# Shaping a nanobody against ribosomal protein eL31

Our starting design is a 124-residue nanobody that sits across a helix and a neighbouring strand of its target, the archaeal large ribosomal subunit protein eL31. Every structure and binding change here is a computational prediction, not an observation.

The target: MERVYTVPLGRAWNAQGYRRSEKAMTLLKEFTKRHMKPTEIVIDTAVNEAIWARGIYKPPRKIRVKMTRDGEGVVTVTMAEGEG

The starting binder: EVQLVESGGGVVQPGGSLRLSCAASGFTGDINTMYWYRQAAGIERELIASITSGGSTYYVDSVKGRFTISRDNSENTMYLQMNSLRAEDTGLYYCTALELLGPLGGSLRFKDYWGQGTLVTVSS

Co-folded model of the target and the binder:
Amino acid sequence: MERVYTVPLGRAWNAQGYRRSEKAMTLLKEFTKRHMKPTEIVIDTAVNEAIWARGIYKPPRKIRVKMTRDGEGVVTVTMAEGEG
Amino acid sequence: EVQLVESGGGVVQPGGSLRLSCAASGFTGDINTMYWYRQAAGIERELIASITSGGSTYYVDSVKGRFTISRDNSENTMYLQMNSLRAEDTGLYYCTALELLGPLGGSLRFKDYWGQGTLVTVSS
């Protein structure tokens, strides 16, 4: 099963500045848990790099990702192809 | 075997307090992030608070200032102190945890676990 989402990460900016990118990762994981009901979450390197690209203070306010769930419930989160 | 065991639920009057606990056991990896979710009747589960292993916390607006999440990393135990409880806080409270399985080829892998929930009833 495969879905593309624009994940809202703007609430991460409510955290203290040095924790914003960590908070954005937490929000991405929460979104994945809610929408895909995974047994495991695999966050691809490109997604991780996109969130941390401007350091710990400046995560993106949203991120467009593809979530692919396999037959065992493992959800892999990759950048959406439209990020070309 | 991995287990998340919630406790501390019960019946309280509006304005009262409860302290929920979640004991995590059987993990071989690092527990990266722990969460409290709640589910009221007829509503989907909603995140209410989270805490990372580094101590970073998150609260939804409806519980800010009333609920405090904390974590004892040495015991892999998470707590939720709930003060000034309201009838709208009634629901089934779930503990969840993401176990970091470590990098695999540069990707981050997390295994997601859910407890069975503990019931909180705020009588009106």
């Amino acid at each position: 099963m495969e879905r593309v989402y624009t994940v809202p990460l703007g609430r991460a900016w409510n955290a203290q500045g040095y924790r914003r990118s960590e908070k954005a990762m937490t929000l991405l994981k929460e979104f994945t848990k809610r929408h895909m009901k995974p047994t495991e979450i695999v966050i691809d390197t490109a997604v991780n790099e996109a969130i941390w690209a401007r350091g710990i203070y400046k995560p993106p306010r949203k991120i467009r990702v593809k979530m692919t769930r396999d037959g065992e419930g493992v959800v892999t989160v990759t950048m959406a192809e439209g990020e070309g | 075997e991995v287990q998340l065991v919630e406790s501390g639920g019960g019946v309280v009057q509006p304005g009262g307090s409860l302290r929920l606990s979640c004991a995590a056991s059987g993990f071989t990896g690092d527990i990266n992030t722990m969460y409290w979710y709640r589910q009221a009747a007829g509503i989907e589960r909603e995140l209410i608070a989270s805490i990372t292993s580094g101590g970073s916390t998150y609260y939804v607006d409806s519980v800010k200032g009333r609920f405090t999440i904390s974590r004892d990393n040495s015991e892999n135990t998470m707590y939720l102190q709930m003060n000034s409880l309201r009838a709208e806080d009634t629901g089934l409270y779930y503990c969840t945890a993401l176990e970091l399985l470590g990098p695999l080829g540069g990707s981050l892998r997390f295994k997601d676990y859910w407890g069975q929930g503990t019931l909180v009833t705020v009588s009106s």

Numbering is sequential along each chain, with no antibody scheme. The binder's CDR1 and CDR2 loops face the target helix carrying E22, K23, T26 and K29. Further along, target K33 is surrounded by binder Y35, Y37, T96, L98 and D112. Meanwhile, CDR3 runs beside the target strand, where binder L108, F110 and D112 pair backbone to backbone with target I43, I41 and T39.

## 1. D112→E

We make a change to the binder, D112→E, and the predicted outcome is a decline in binding. The CDR3 aspartate forms a salt bridge with target K33 while its backbone bonds to target T39. Glutamate keeps the charge, yet the candidate cannot be placed reliably, which suggests that side-chain length matters here. The start remains our working design.

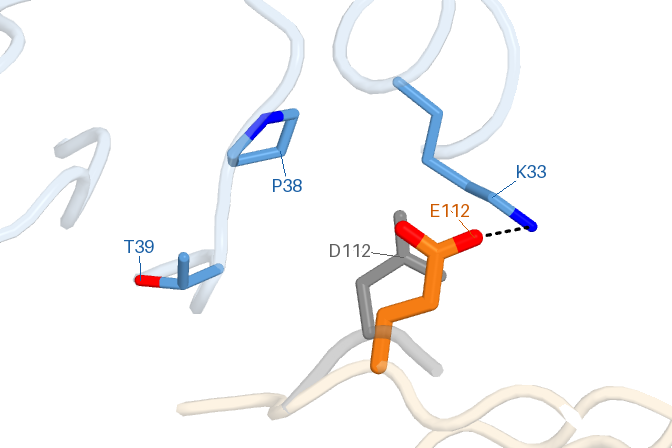
Binder D112→E beside target K33, P38 and T39, with the old side chain gray, the new one orange and target residues blue. Here and below, any dashes link polar atoms that lie close in one sampled model; a bond that most other predictions lack is treated as absent in the text.

## 2. S56→I + S107→G

The S56→I + S107→G change seems, by prediction, to help. In CDR2, serine 56 rests against target R19, and the larger isoleucine reaches target E22 too. In CDR3, glycine 107 keeps the backbone hydrogen bond to target T45, and binder G106 gains a bond to that residue's backbone. Elsewhere, binder Y35 picks up target E30, while binder Y58 loses its hydrogen bond to target R11. We cannot credit either mutation alone, and we carry both forward.

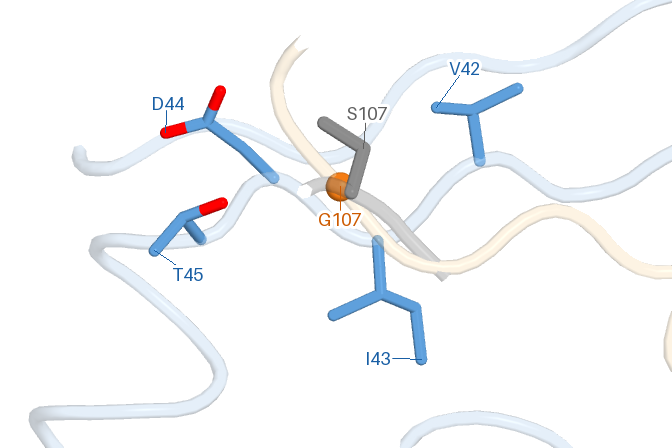
Binder S107→G beside target V42, I43, D44 and T45.

## 3. I56→K + G107→L

Predicted binding after I56→K + G107→L is far worse than that of the working design. The old residues touch target R19, E22 and T45, but the new pair yields no dependable complex. Lysine may be unwelcome near positive R19, or leucine may suit the CDR3 site poorly. We cannot separate the two, and keep neither.

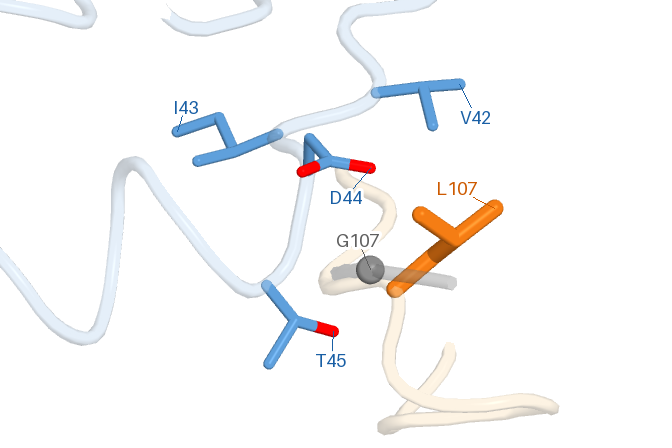
Binder G107→L alongside target V42 through T45.

## 4. D112→N

Relative to the working design, D112→N makes the modelled interaction much weaker. Asparagine is about the size of aspartate but neutral, so it cannot form the salt bridge to target K33, and the binder's placement becomes uncertain. Together with the glutamate result, this suggests that the site needs both charge and short reach. D112 stays.

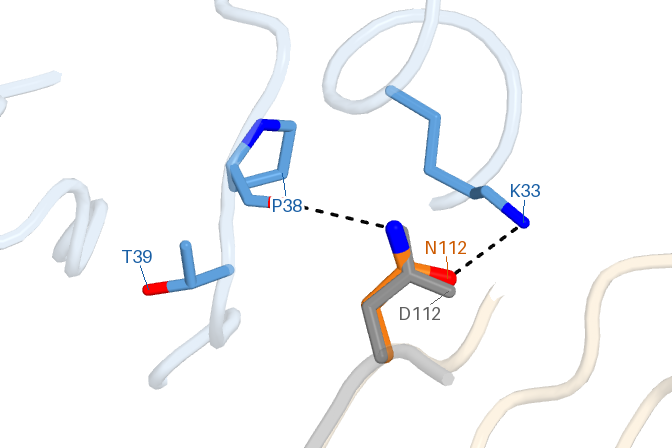
Binder D112→N near target K33, P38 and T39.

## 5. I56→E

Next comes I56→E, and the computed outcome is essentially no change. Glutamate still lies against target R19 but gives up the contact with target E22. You might expect a salt bridge to the arginine, but none appears: nearby opposite charges do not always pair. We keep isoleucine.

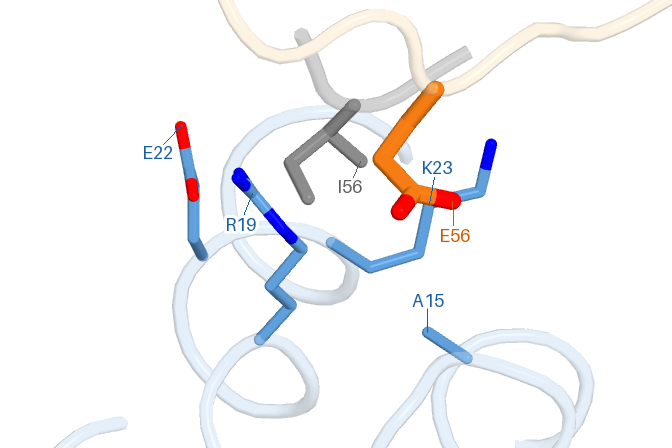
Binder I56→E among target A15, R19, E22 and K23.

## 6. G54→E

The G54→E change seems to do little to predicted binding. This CDR2 glycine has no consistent contact with the target, and glutamate puts a negative charge near target E22. Like charges repel, but perhaps water screens them here. The mutation is not kept.

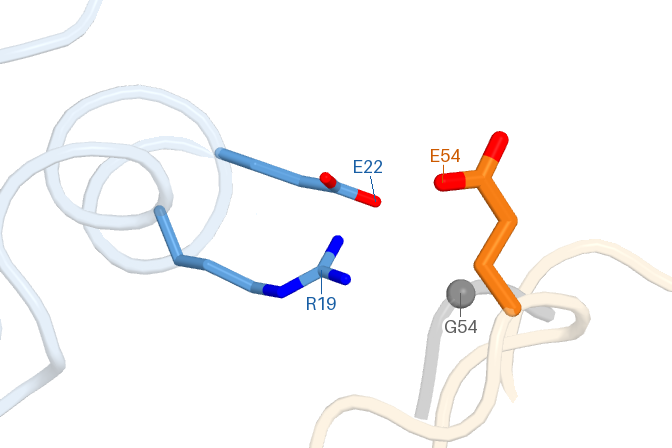
Binder G54→E with target R19 and E22.

## 7. G107→F

After G107→F, modelled binding is far worse than the working design's. Glycine bonds to target T45 through its backbone, whereas phenylalanine leaves us without a trustworthy bound structure. A rigid, hydrophobic ring may be hard to accommodate beside polar target D44 and T45. Glycine remains.

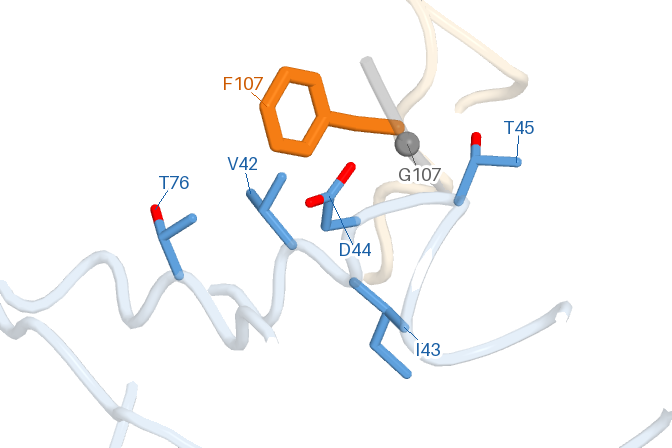
Binder G107→F near target V42 through T45, and T76.

## 8. I31→F

Compared with the working design, I31→F weakens the predicted interaction. Neither residue at this CDR1 position touches the target consistently, so the contacts do not explain the loss. An effect on the loop's own shape is possible, but that is conjecture. We retain I31.

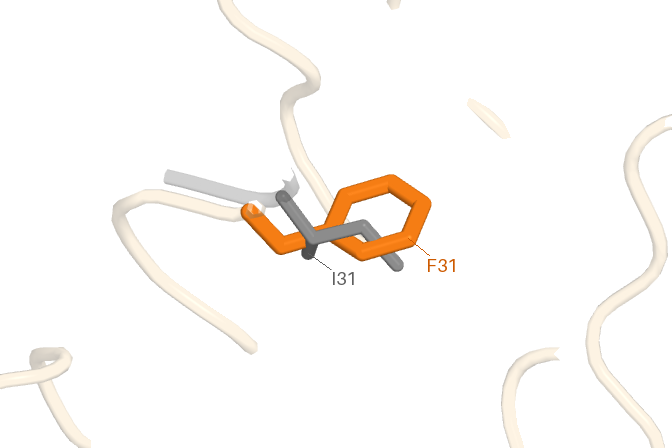
Binder I31→F, with no target residue near enough to draw.

## 9. L98→Q

The mutation is now L98→Q, and the outcome is a large decline in computed binding. This CDR3 leucine lies against target K29 and K33, and with glutamine no convincing arrangement emerges. Remember that lysine has a long hydrocarbon stem beneath its charge. Those stems probably prefer a nonpolar neighbour, and leucine stays.

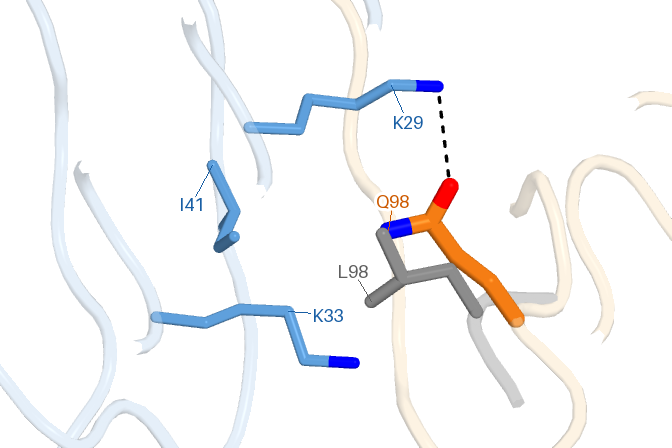
Binder L98→Q beside target K29, K33 and I41.

## 10. T96→E

The T96→E change seems to hurt predicted binding badly. Threonine, at the base of CDR3, hydrogen-bonds to target K33. Glutamate could in principle pair with that lysine, but the candidate finds no secure position. The longer side chain may not fit such a crowded site, so we keep threonine.

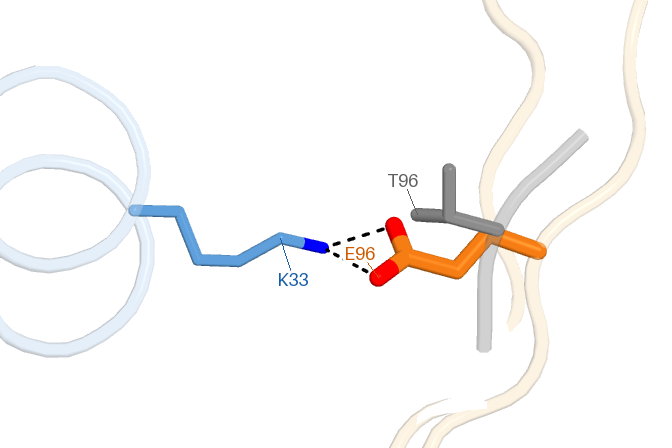
Binder T96→E next to target K33.

## 11. T33→D

Binding after T33→D is predicted to be better than that of the working design. In CDR1, threonine offers target K29 a hydrogen bond. Aspartate makes a salt bridge there, and also touches and hydrogen-bonds to target T26. A short acid appears well matched to this lysine-rich helix. D33 joins the working design.

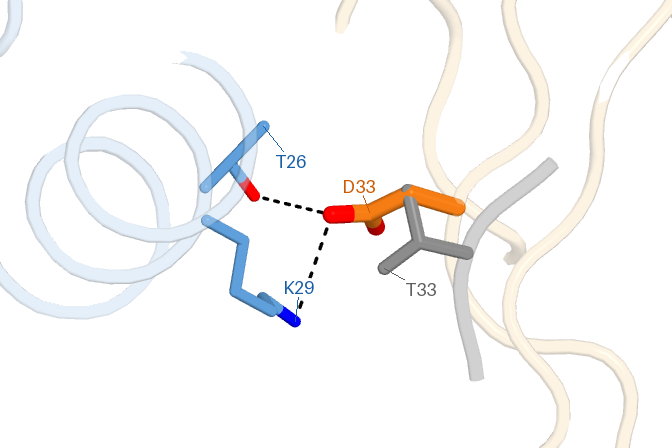
Binder T33→D with target T26 and K29.

## 12. R109→K + K111→N

Relative to the working design, R109→K + K111→N makes the computed interaction much weaker. Binder R109 forms a salt bridge with target E40 and leans on target V42, while binder K111 also touches E40. The candidate has no well-defined binding mode. Less reach and less positive charge near E40 could be responsible, though we cannot assign the blame to one mutation. Both are dropped.

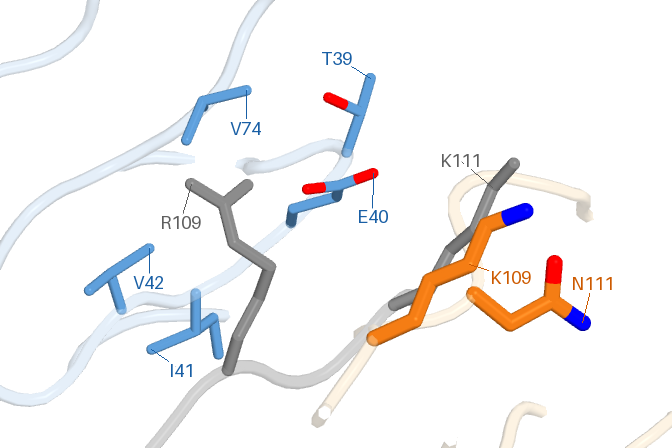
Binder R109→K + K111→N, overlaid on the earlier design's pose, near target T39 through V42, and V74.

## 13. G107→R

We turn to G107→R, and the predicted outcome is about the same binding. In the current working design, glycine only grazes target I43, D44 and T45. Arginine lies against target V42 and D44 and forms a salt bridge with D44, but binder G106 loses its bond to the backbone of target T45. Gain and loss may cancel. Size alone therefore seems not to explain the phenylalanine result, since a large, flexible, charged residue is tolerated. We continue with glycine.

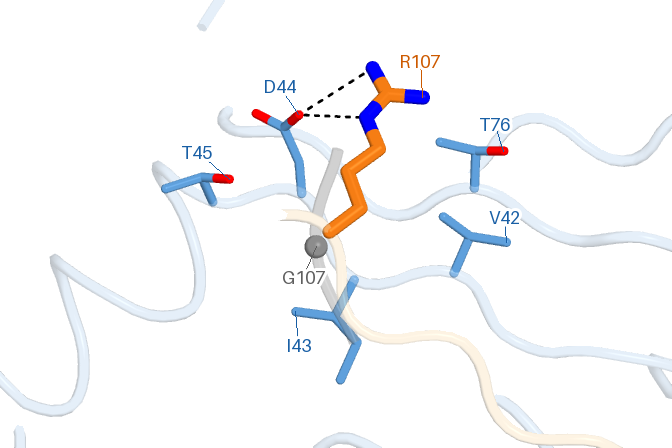
Binder G107→R beside target V42 through T45, and T76.

## 14. D33→T + Y58→V

The D33→T + Y58→V change seems to hurt greatly in the prediction. Returning to threonine trades the salt bridge with target K29 for a hydrogen bond and loses target T26. In CDR2, tyrosine 58 touches target R11, K23 and L27, whereas valine reaches only K23. Both sites lose contacts, so we cannot isolate the cost of valine. Neither mutation is kept.

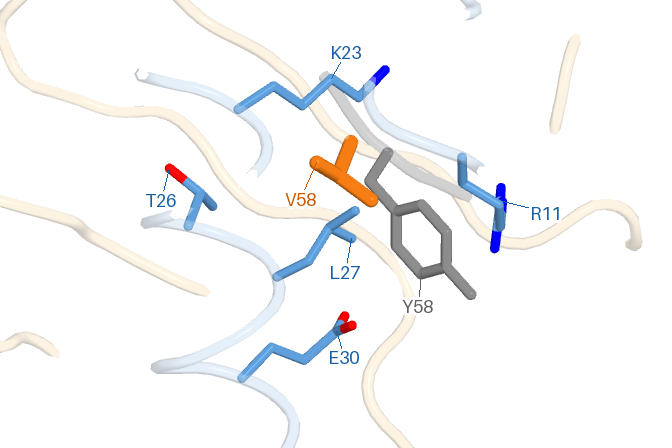
Binder Y58→V among target R11, K23, T26, L27 and E30.

## 15. L98→S

With L98→S, expected binding is far worse than the working design's. Serine is small and polar, a poor substitute for leucine against target K29 and K33, and the complex cannot be modelled with confidence. Two polar residues of different sizes now fare badly here, which points to a need for hydrophobic packing. L98 remains.

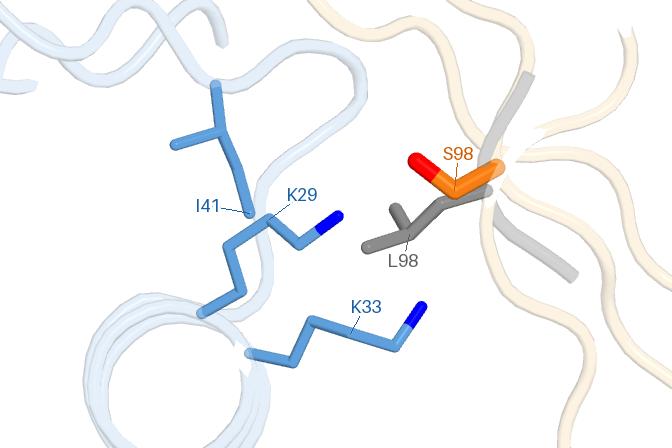
Binder L98→S near target K29, K33 and I41.

## 16. Y58→I

Relative to the working design, Y58→I makes the predicted interaction stronger. Isoleucine gives up target R11, keeps target K23 and L27, and adds target T26 and E30. Binder L47 gains packing and a backbone hydrogen bond with target R34, and binder S50 meets E30. In exchange, binder T57 loses a backbone hydrogen bond to K23, and binder D112 loses its packing against target K33. The compact side chain may let this face settle more snugly on the helix. We carry I58 forward.

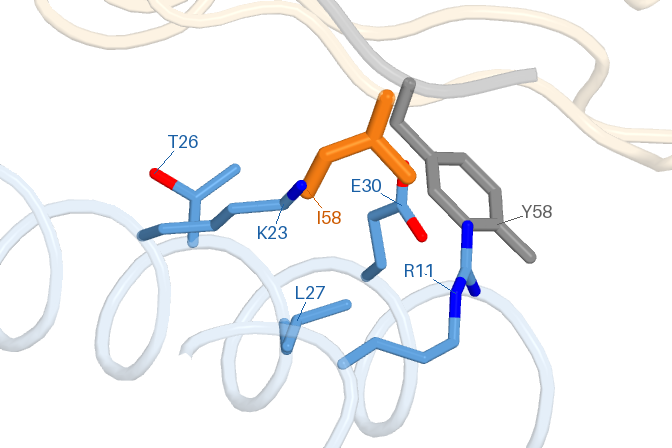
Binder Y58→I with target R11, K23, T26, L27 and E30.

## 17. K111→R

Our change here is K111→R, and the modelled outcome is no real difference in binding. Lysine touches target E40, and arginine keeps that contact while adding a salt bridge. Binder R109 already pairs with E40, so perhaps another partner adds little. Lysine stays.

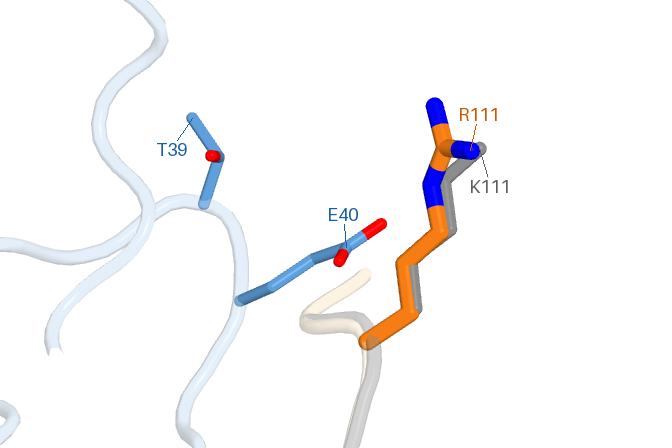
Binder K111→R beside target T39 and E40.

## 18. G55→A

The G55→A change seems to do nothing appreciable to computed binding. Glycine and alanine both merely brush target R19. The extra methyl group in CDR2 apparently neither fills a gap nor gets in the way, and we keep glycine.

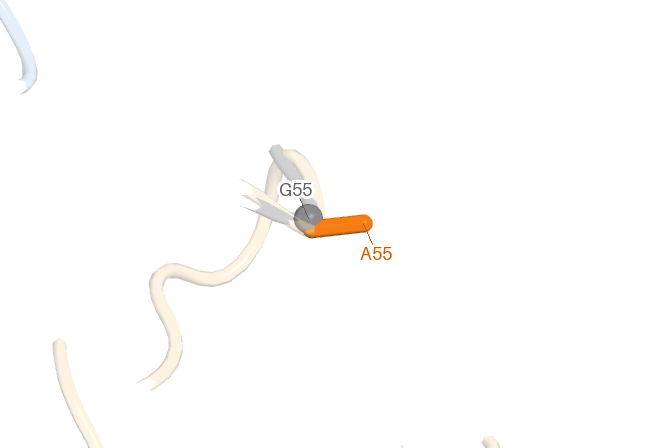
Binder G55→A, with no target residue within drawing range.

## 19. I58→L

Predicted binding after I58→L is worse than that of the working design. Isoleucine spans target K23, T26, L27 and E30, but leucine retains only L27. Binder D33 also loses its hydrogen bond to T26, and binder L47 lets go of target R34. These side chains have the same atoms, so the position of the branch probably decides the fit. I58 stays.

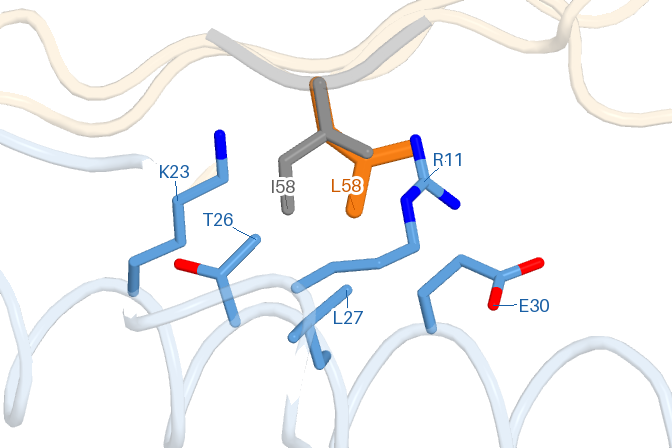
Binder I58→L near target R11, K23, T26, L27 and E30.

## What this target wants

The best design overall is candidate 16, carrying T33→D + S56→I + Y58→I + S107→G. It is predicted to bind far better than the start, and its interface is modelled with confidence.

The final binder: EVQLVESGGGVVQPGGSLRLSCAASGFTGDINDMYWYRQAAGIERELIASITSGGITIYVDSVKGRFTISRDNSENTMYLQMNSLRAEDTGLYYCTALELLGPLGGGLRFKDYWGQGTLVTVSS

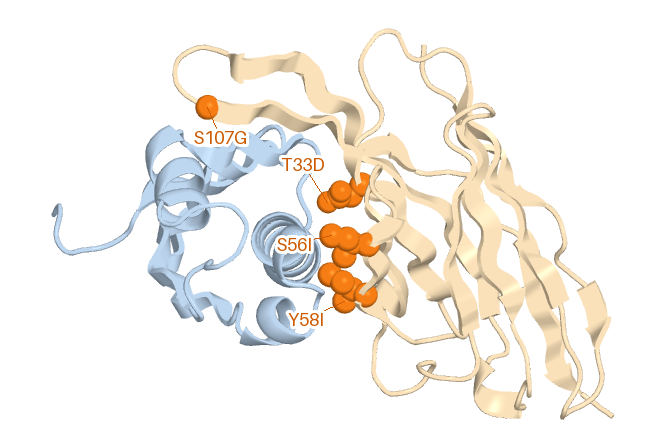
The final complex, with the target pale blue, the binder pale orange and side chains that differ from the start as orange spheres.

Along the target helix, the predictions favor short acids and closely fitted hydrophobic residues. That means aspartate at binder 33 for target K29, aspartate at binder 112 for target K33, and leucine at binder 98 against target K29 and I41. Binder T96 supplies a compact hydrogen-bond partner for K33, with binder Y35 and Y37 packed alongside. At binder 58, isoleucine fares better than tyrosine or leucine.

Along the target strand, they favor keeping the backbone pairing of binder L108, F110 and D112, with positive side chains at binder 109 and 111 near target E40. Binder I56 and G107 help as a pair, though glutamate at 56 or arginine at 107 does about as well. Binder positions 54 and 55 tolerate the mutations tried, without gain.

Finally, the predictions advise against polar residues at binder 98, glutamate at 96, a longer or neutral residue at 112, and phenylalanine at 31 or 107. A complementary charge seems to pay only when the side chain carrying it also fits.